Interviewer: The target is the CS domain of Arabidopsis thaliana SGT1 homolog B: KPMFRHEFYQKPEEAVVTIFAKKVPKENVTVEFGEQILSVVIDVAGEEAYHLQPRLFGKIIPEKCRFEVLSTKVEIRLAKAEIITWASLE

The starting binder is a nanobody, numbered sequentially rather than by an antibody scheme: EVQLVESGGGLVQPGGSLTLSCAASGSTIRDDTVAWYRQAPGKKRELVAGILPAGNTYYADSVKGRFTISRDNAKNSVYLQMNSLRAEDTAVYYCAVYETGSSGDGHWGQGTLVTVSS

Structure prediction before any mutation:
């Protein structure tokens, strides 16, 4: 049912969310980083927008978070505020 | 549970302006993404504009430069200012709230009709 699937990987200091969205223009991707919230909107021509808005397992440092739009995916890097292992993304 | 009521639709001449409102009750929407969609007869519903909790906005290419989305958290409301209206903007306009912590389809209002015609 979701337009794109996503995966989650982590390091002690970083959580990485990958959304498998191919050939999406960077200008169609909007990302916000909150203290413990990730909000992603991907505008897909001719479709309703894709939304991913988890309440994160742990806190992040929003000003150190970043994202990158690649030809096969959107990759989101979340700087963890605490060096702990997250049991899950949410 | 959040309820959304759209208003501000009506008949307007080409080149005119309208302001649509999306008023939320039942819960606050200040921490949620809110989007406007529209559906013209015989067409699929399409994105118009959206606003994220911290105020970042996004727009469909067809409305960029003409429409502006905004949020008023004190009134628990989101607005769509529509300028330079064209016949092809004629549609039923819906607002949708995408609650943070949810991956569902969102909560939708009943819609408000905008007709752009001489």
């Amino acid at each position: 049912k979701p337009m794109f699937r996503h995966e989650f990987y982590q390091k002690p200091e970083e959580a990485v969310v990958t959304i498998f969205a191919k050939k999406v223009p960077k200008e169609n991707v909007t990302v916000e980083f909150g203290e413990q919230i990730l909000s992603v909107v991907i505008d897909v021509a001719g479709e309703e927008a894709y939304h991913l808005q988890p309440r994160l397992f742990g806190k992040i440092i929003p000003e150190k978070c970043r994202f990158e739009v690649l030809s096969t995916k959107v990759e989101i890097r979340l700087a963890k505020a605490e060096i702990i292992t997250w049991a899950s993304l949410e | 549970e959040v309820q959304l009521v759209e208003s501000g639709g009506g008949l307007v001449q080409p080149g005119g302006s309208l302001t649509l409102s999306c008023a939320a009750s039942g819960s606050t929407i200040r921490d949620d993404t809110v989007a406007w969609y529209r559906q013209a007869p015989g067409k699929k519903r399409e994105l118009v504009a959206g606003i994220l909790p911290a105020g970042n906005t996004y727009y469909a290419d067809s409305v960029k430069g003409r429409f502006t989305i905004s949020r008023d958290n004190a009134k628990n409301s989101v607005y769509l200012q529509m300028n330079s209206l064209r016949a092809e903007d004629t549609a039923v306009y819906y607002c949708a709230v995408y609650e943070t912590g949810s991956s569902g389809d969102g909560h939708w209002g009943q819609g408000t009709l905008v007709t752009v015609s001489s």

Where does it sit?

Designer: On a patch of strands and loops where the target's hydrophobic I37 and V41 lie among acidic E32, D43 and E48 and polar H51 and Q53. The binder's CDR2 gathers around target E32, CDR1 and CDR3 reach target Q53, and the framework meets target D43 and E48. All structures and outcomes here are predictions, and experiments might disagree.

Interviewer: What does the binder swap T100S do?

Designer: T100, in CDR3, rests against target I37. With serine the design ranks worse, so the start remains our reference, the best design so far. No reliable pose emerges. Serine keeps the hydroxyl but lacks the methyl, which probably supplies useful packing.

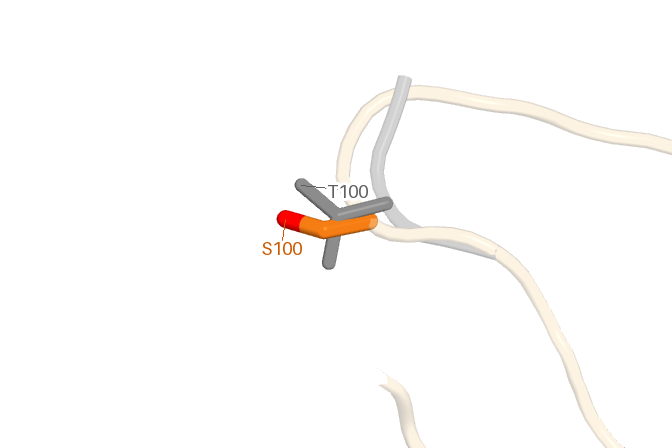
T100S, with the old side chain gray and the new one orange; target residues, blue in close-ups, are too distant to appear. Only one of the repeated predictions is pictured each time, with dashes for its possible hydrogen bonds; the text goes by what most predictions agree on, which may be fewer bonds.

Interviewer: How about T33H, L52Y and Y98H together?

Designer: T33 hydrogen-bonds to target Q53, and binder L52 lies across target T30, E32 and V41. Y98 leans on target H51 while its backbone bonds to target Q53. Predicted affinity is far lower, and the binder cannot be placed confidently. The new rings at 33 and 52 may crowd the site, but this design cannot single out a swap.

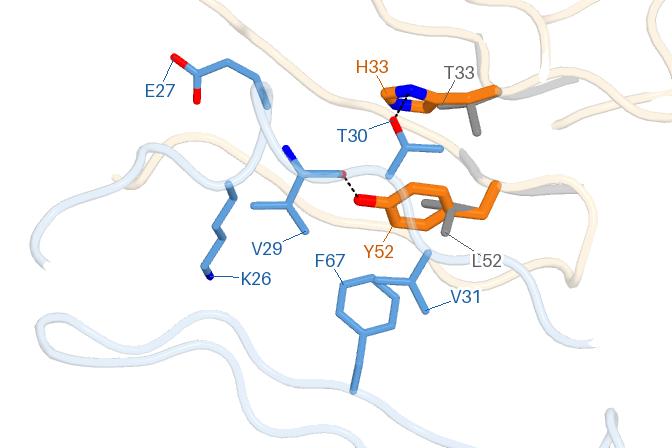
L52Y and T33H, with target K26, E27, V29, T30, V31 and F67.

Interviewer: And Y98H alone?

Designer: That changes only the ring lying against target H51. The design is far inferior by the score, with no dependable pose. Histidine is smaller and more polar than tyrosine, so I infer that this position needs more nonpolar surface.

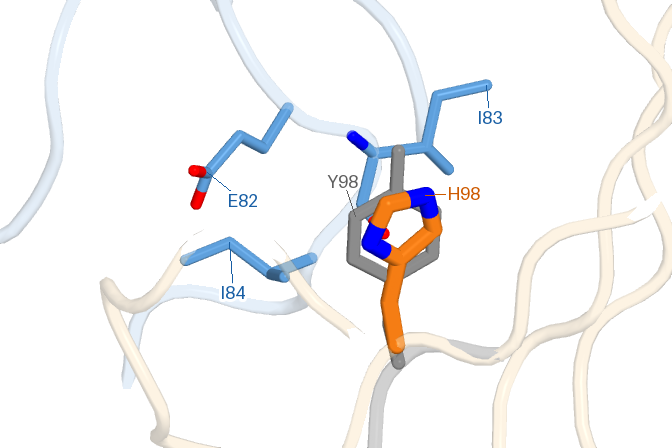
Y98H, with target E82, I83 and I84.

Interviewer: What about L52H?

Designer: This leucine covers target T30, E32 and V41. With histidine there, the design ranks far worse and its placement is uncertain. A flat, polar ring is probably a poor match for the methyl groups of the target's threonine and valine.

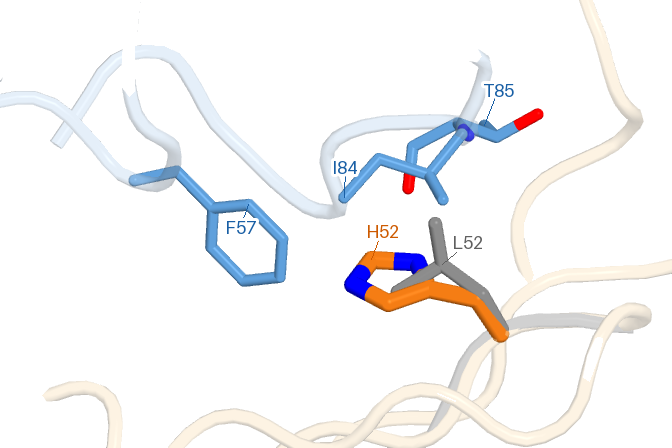
L52H, with target F57, I84 and T85.

Interviewer: What happens with L52K, G55K and Y59H?

Designer: Besides that same leucine, these replace G55, whose backbone bonds to target E32, and Y59, which only grazes target D43. Predicted affinity is much lower, and no convincing pose appears. Lysines might seem suited to an acidic patch, but burying a charge at 52 could be costly. The other swaps may contribute too.

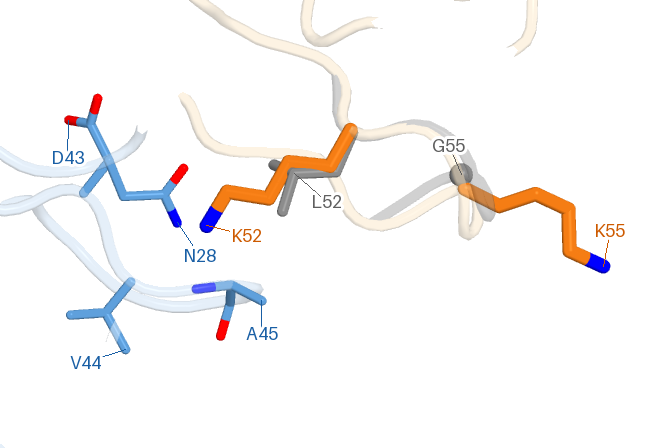
L52K and G55K, with target N28, D43, V44 and A45.

Interviewer: And L52R, N56K and Y98Q?

Designer: Binder L52 and Y98 supply packing around target V41 and H51, while N56 bonds to target E32 through both backbone and side chain. This design ranks far worse, without a trustworthy pose. Making both packing residues strongly polar is a plausible cause, though I cannot separate it from the change at 56.

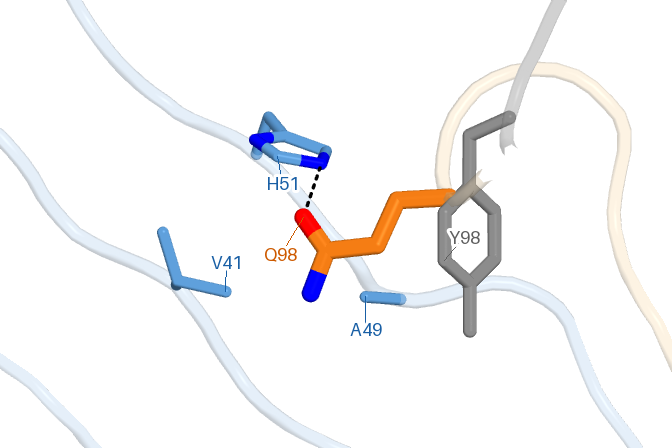
Y98Q, with target V41, A49 and H51.

Interviewer: How does G101H fare?

Designer: G101 makes a main-chain hydrogen bond with the backbone of target Q53. Histidine is inferior by the score and leaves the pose unresolved. Glycine allows close approaches and unusual backbone angles, so an added side chain may disturb this stretch of CDR3.

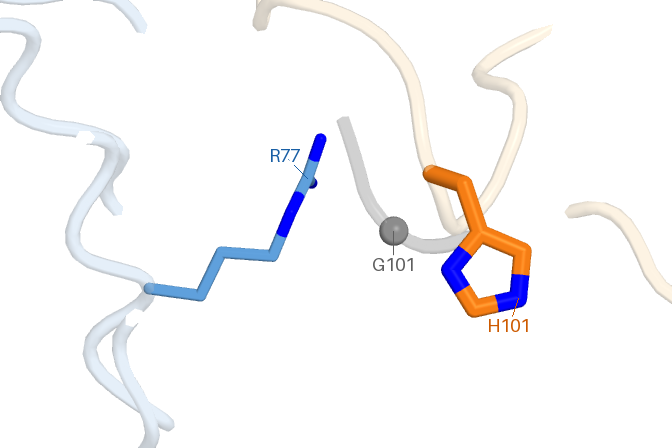
G101H, with target R77.

Interviewer: What do A54M, T57H and Y98L do?

Designer: A54 bonds to target E32 through its backbone, T57 brushes target T30, and Y98 meets target H51 and Q53. Predicted affinity is about unchanged, so the start is still the reference.

The pose shifts. M54 keeps the backbone bond and adds packing against target E32, while H57 stays peripheral. L98 rests on target H51 and bonds to it through the backbone. Binder D31 gains a backbone bond to target Q53, and binder T33 gains bonds to target S39 and H51. Position 98 apparently can do without a ring, although gains and losses may be cancelling.

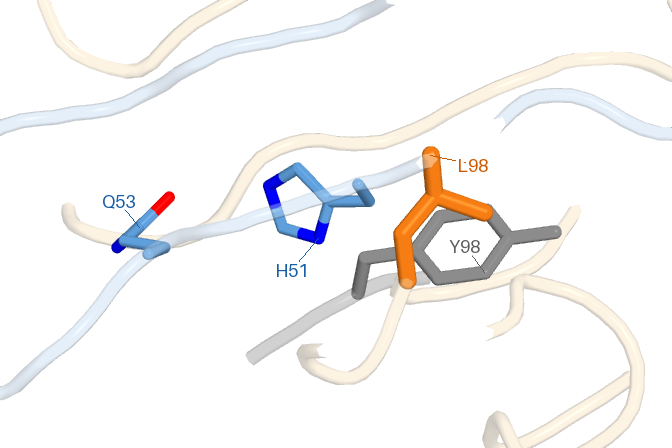
Y98L, with target H51 and Q53.

Interviewer: How about G55D, N56K and T100S?

Designer: G55 and N56 both bond to target E32, and T100 touches target I37. The design probably ranks worse and is not kept. None of the new residues holds a steady contact. In a shifted pose, binder L52 and Y58 meet target I83, and binder S103 bonds to target E75. Aspartate may be repelled by target E32, but T100S is already unfavorable alone.

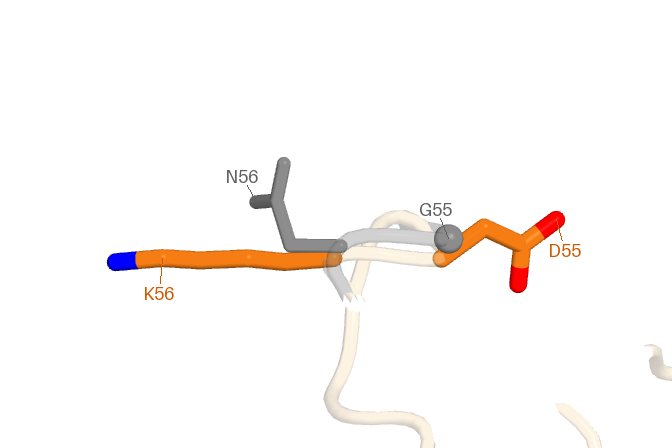
N56K and G55D, with no target residue near enough to draw.

Interviewer: What does L52N give?

Designer: It puts an amide of similar size where leucine meets target T30, E32 and V41. Predicted affinity is far lower, and the binder finds no reliable placement. Together with L52H, this suggests that the position needs hydrophobic character, and that matching the size is not enough.

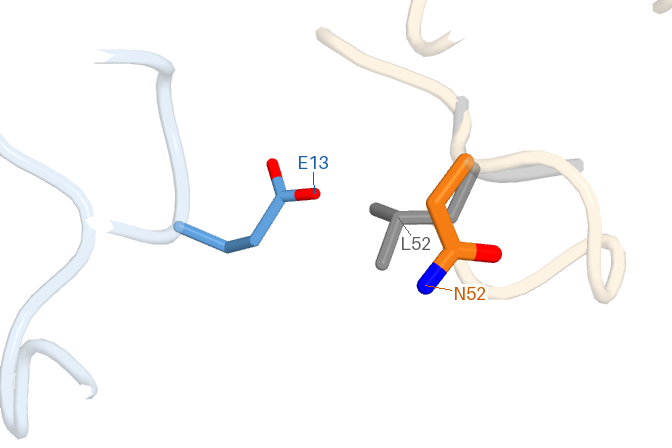
L52N, with target E13.

Interviewer: And A54L?

Designer: The alanine's contact is its backbone bond to target E32. With leucine the design ranks far better and becomes the reference. L54 keeps that bond and also lays its side chain against target E32. Glutamate has a nonpolar stem beneath its charged tip, and covering it probably helps seat CDR2.

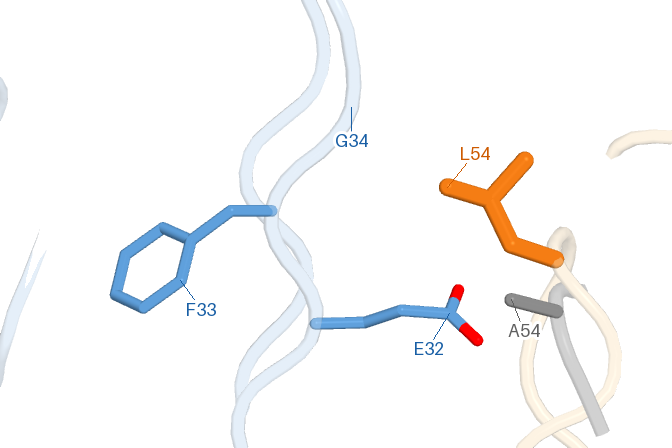
A54L, with target E32, F33 and G34.

Interviewer: On that reference, what does G104Y do?

Designer: G104, in CDR3, has no lasting contact with the target. The design is about level by the score, so glycine stays. The tyrosine lies against the target's P2 and L52 and bonds to its H6, while binder D31 gains a salt bridge with target R55. These added contacts do not explain the lack of gain.

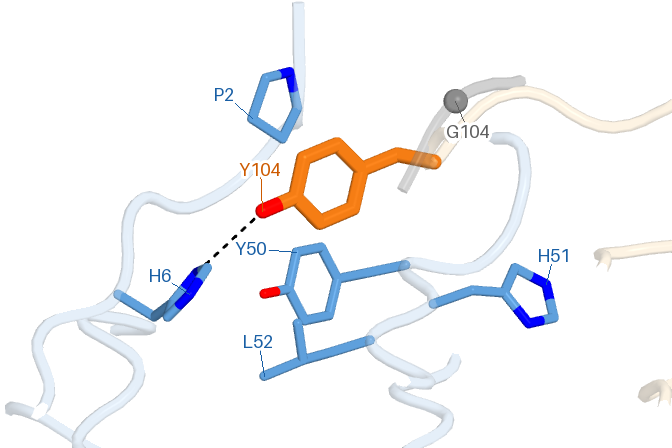
G104Y, with target P2, H6, Y50, H51 and L52.

Interviewer: What about L54V?

Designer: L54 holds target E32 through both packing and a backbone bond. Valine makes predicted affinity far lower. The binder takes a different pose, in which V54 has no stable partner. Valine is shorter and branches right beside the backbone, so it may both lose reach and strain the loop. Since the smaller alanine supports the original pose, shape seems important.

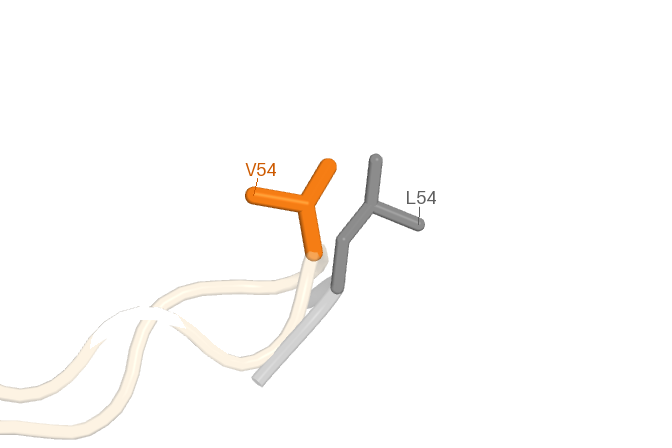
L54V, with no target residue within drawing distance.

Interviewer: And S102Q?

Designer: S102 only skims target Q53. The design ranks about the same, and the reference stands. Glutamine finds no steady partner, which suggests that this side chain contributes little. Binder D105 comes near the like-charged target E48, with no evident net cost.

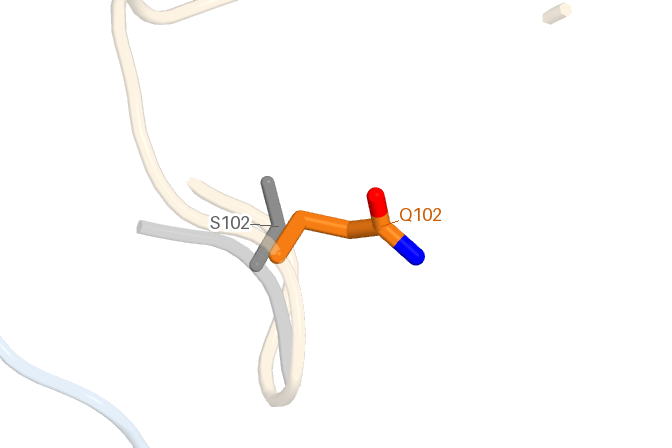
S102Q, with no target residue close enough to show.

Interviewer: What comes of Y58H, Y98L and E99T?

Designer: In the reference, Y58 lies on target T30 and V41. Y98 rests against target E48 and H51, bonding to that E48 and, by its backbone, to target Q53. E99 hardly reaches target Q53. The design is superior by the score, so all three swaps join L54 in the new reference.

The pose shifts, with H58 touching and bonding to target D43, L98 resting on target H51, and the T99 backbone bonding to that histidine. Binder G101 loses its bond to target Q53, but the backbone of binder D31 gains one, and binder T33 bonds to target S39 and H51. Those D31 and T33 bonds also appear in the earlier design containing Y98L, so leucine may let CDR1 settle closer. Still, no single swap can take credit for the improvement.

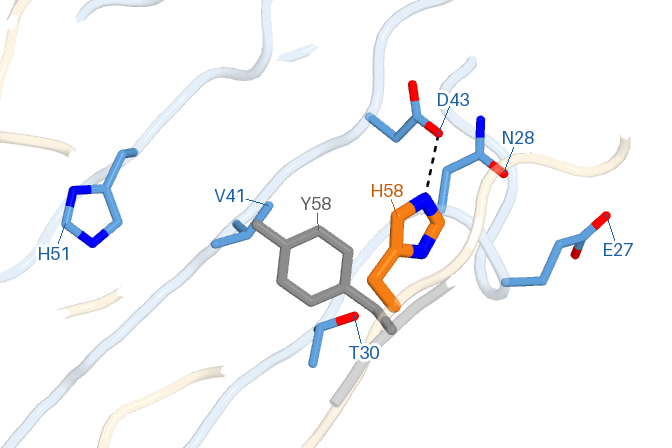
Y58H, with target E27, N28, T30, V41, D43 and H51.

Interviewer: How does N56R compare?

Designer: N56 now bonds to the backbone of target V31, and meets target E32 through packing and its own backbone bond. Predicted affinity is slightly higher, and arginine is carried forward. It preserves those contacts and adds packing on target T30, while binder P53 comes to rest on target Q53. The longer side chain probably covers more surface. Its charge may suit the acidic surroundings, though it shows no salt bridge.

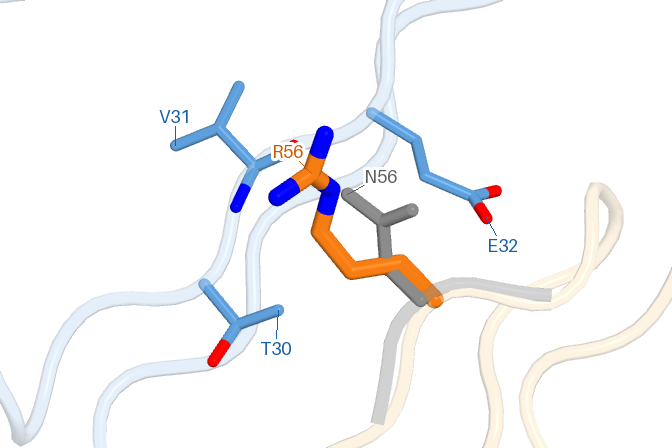
N56R, with target T30, V31 and E32.

Interviewer: What about L98W, T100S and S103P?

Designer: L98 sits on target H51. T100 now lies against the target's L52 and Q53, bonding to the latter's backbone, and S103 grazes target K1, P2 and M3. The design ranks far worse. In a different pose, W98 bonds to the backbone of target Q10 and leans on target K11 and P12, P103 meets target Y9, and S100 has no steady contact. Tryptophan may be too bulky for leucine's place, though the lost methyl or the rigid proline could also matter.

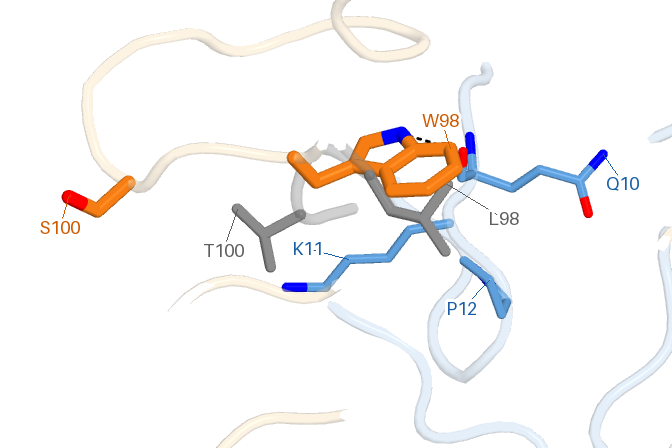
L98W and T100S, with target Q10, K11 and P12.

Interviewer: And S103V by itself?

Designer: The serine makes only glancing contact with the target's N-terminus. Predicted affinity is essentially the same, so the swap is not kept. V103 rests on target E48 and binder L98 gains a backbone bond to target H51, but binder L47 loses its packing on target A49. These changes may offset one another.

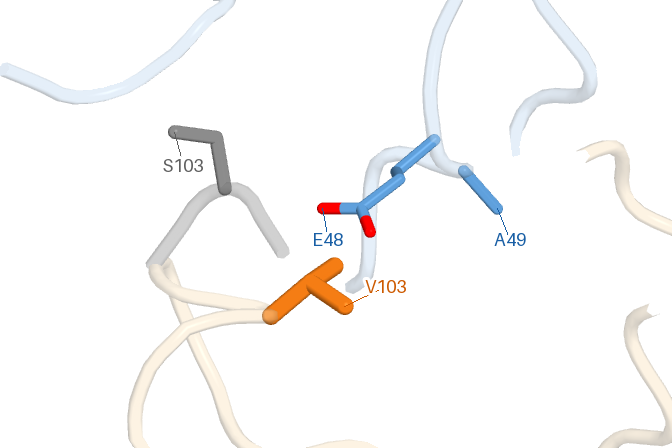
S103V, with target E48 and A49.

Interviewer: What do L54Y, G55E and L98W do?

Designer: L54 covers target E32 and I37, the backbones of L54 and G55 bond to that glutamate, and L98 touches target H51. By the score, this design is far inferior. The pose changes, leaving Y54 and E55 without stable contacts and putting W98 against target Q10, K11 and P12 again. Both designs containing L98W end up there, which casts suspicion on tryptophan without isolating it. A large ring at 54 or an acid beside target E32 could also dislodge CDR2.

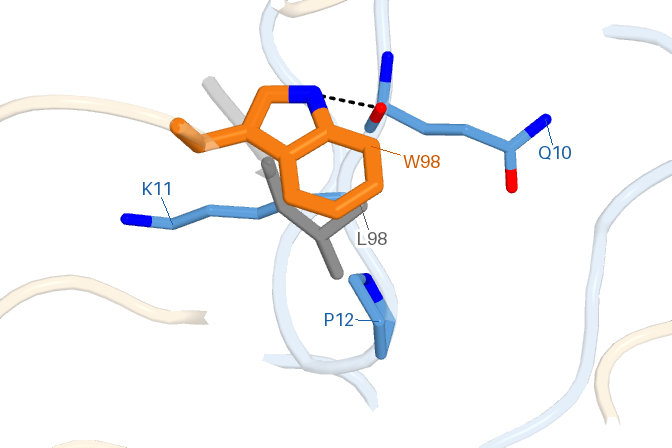
L98W, with target Q10, K11 and P12.

Interviewer: Where does that leave the binder?

Designer: The best design overall carries A54L, N56R, Y58H, Y98L and E99T. It ranks far better than the start, and its interface is predicted with confidence.

Its sequence is: EVQLVESGGGLVQPGGSLTLSCAASGSTIRDDTVAWYRQAPGKKRELVAGILPLGRTHYADSVKGRFTISRDNAKNSVYLQMNSLRAEDTAVYYCAVLTTGSSGDGHWGQGTLVTVSS

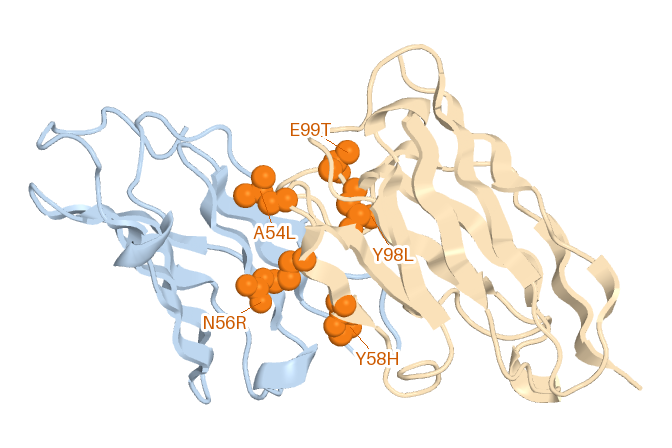
The whole final complex, with the target pale blue, the binder pale orange and the side chains that differ from the start as orange spheres.

Interviewer: What does this target want from a binder?

Designer: The predictions favor a CDR2 that combines hydrophobic packing with backbone bonds to target E32. That means leucine at 52 over target T30, E32, S39 and V41, and leucine at 54 against target E32 and I37, the clearest gain from a single swap. Glycine stays at 55, and arginine at 56 adds a little.

They also favor binder H58, L98 and T99 as a set, with the histidine bonding to target D43 and the other two engaging target H51. Binder T33 offers a small hydrogen-bonding side chain to target S39, H51 and Q53, and binder T100 both packs and bonds at target Q53. In the framework, Y37, L47 and W108 add packing, while K44 and R45 form salt bridges with target E47 and E48, although no swap tests these.

The predictions argue against polar residues at binder position 52, valine at 54, histidine at 98 or 101, and serine at 100. Acids at 55 and tryptophan at 98 also look unfavorable, but appear only in combinations. Single swaps at 102 to 104 make little difference even when they add contacts, so what the predictions reward most is a close fit around target E32, V41 and H51.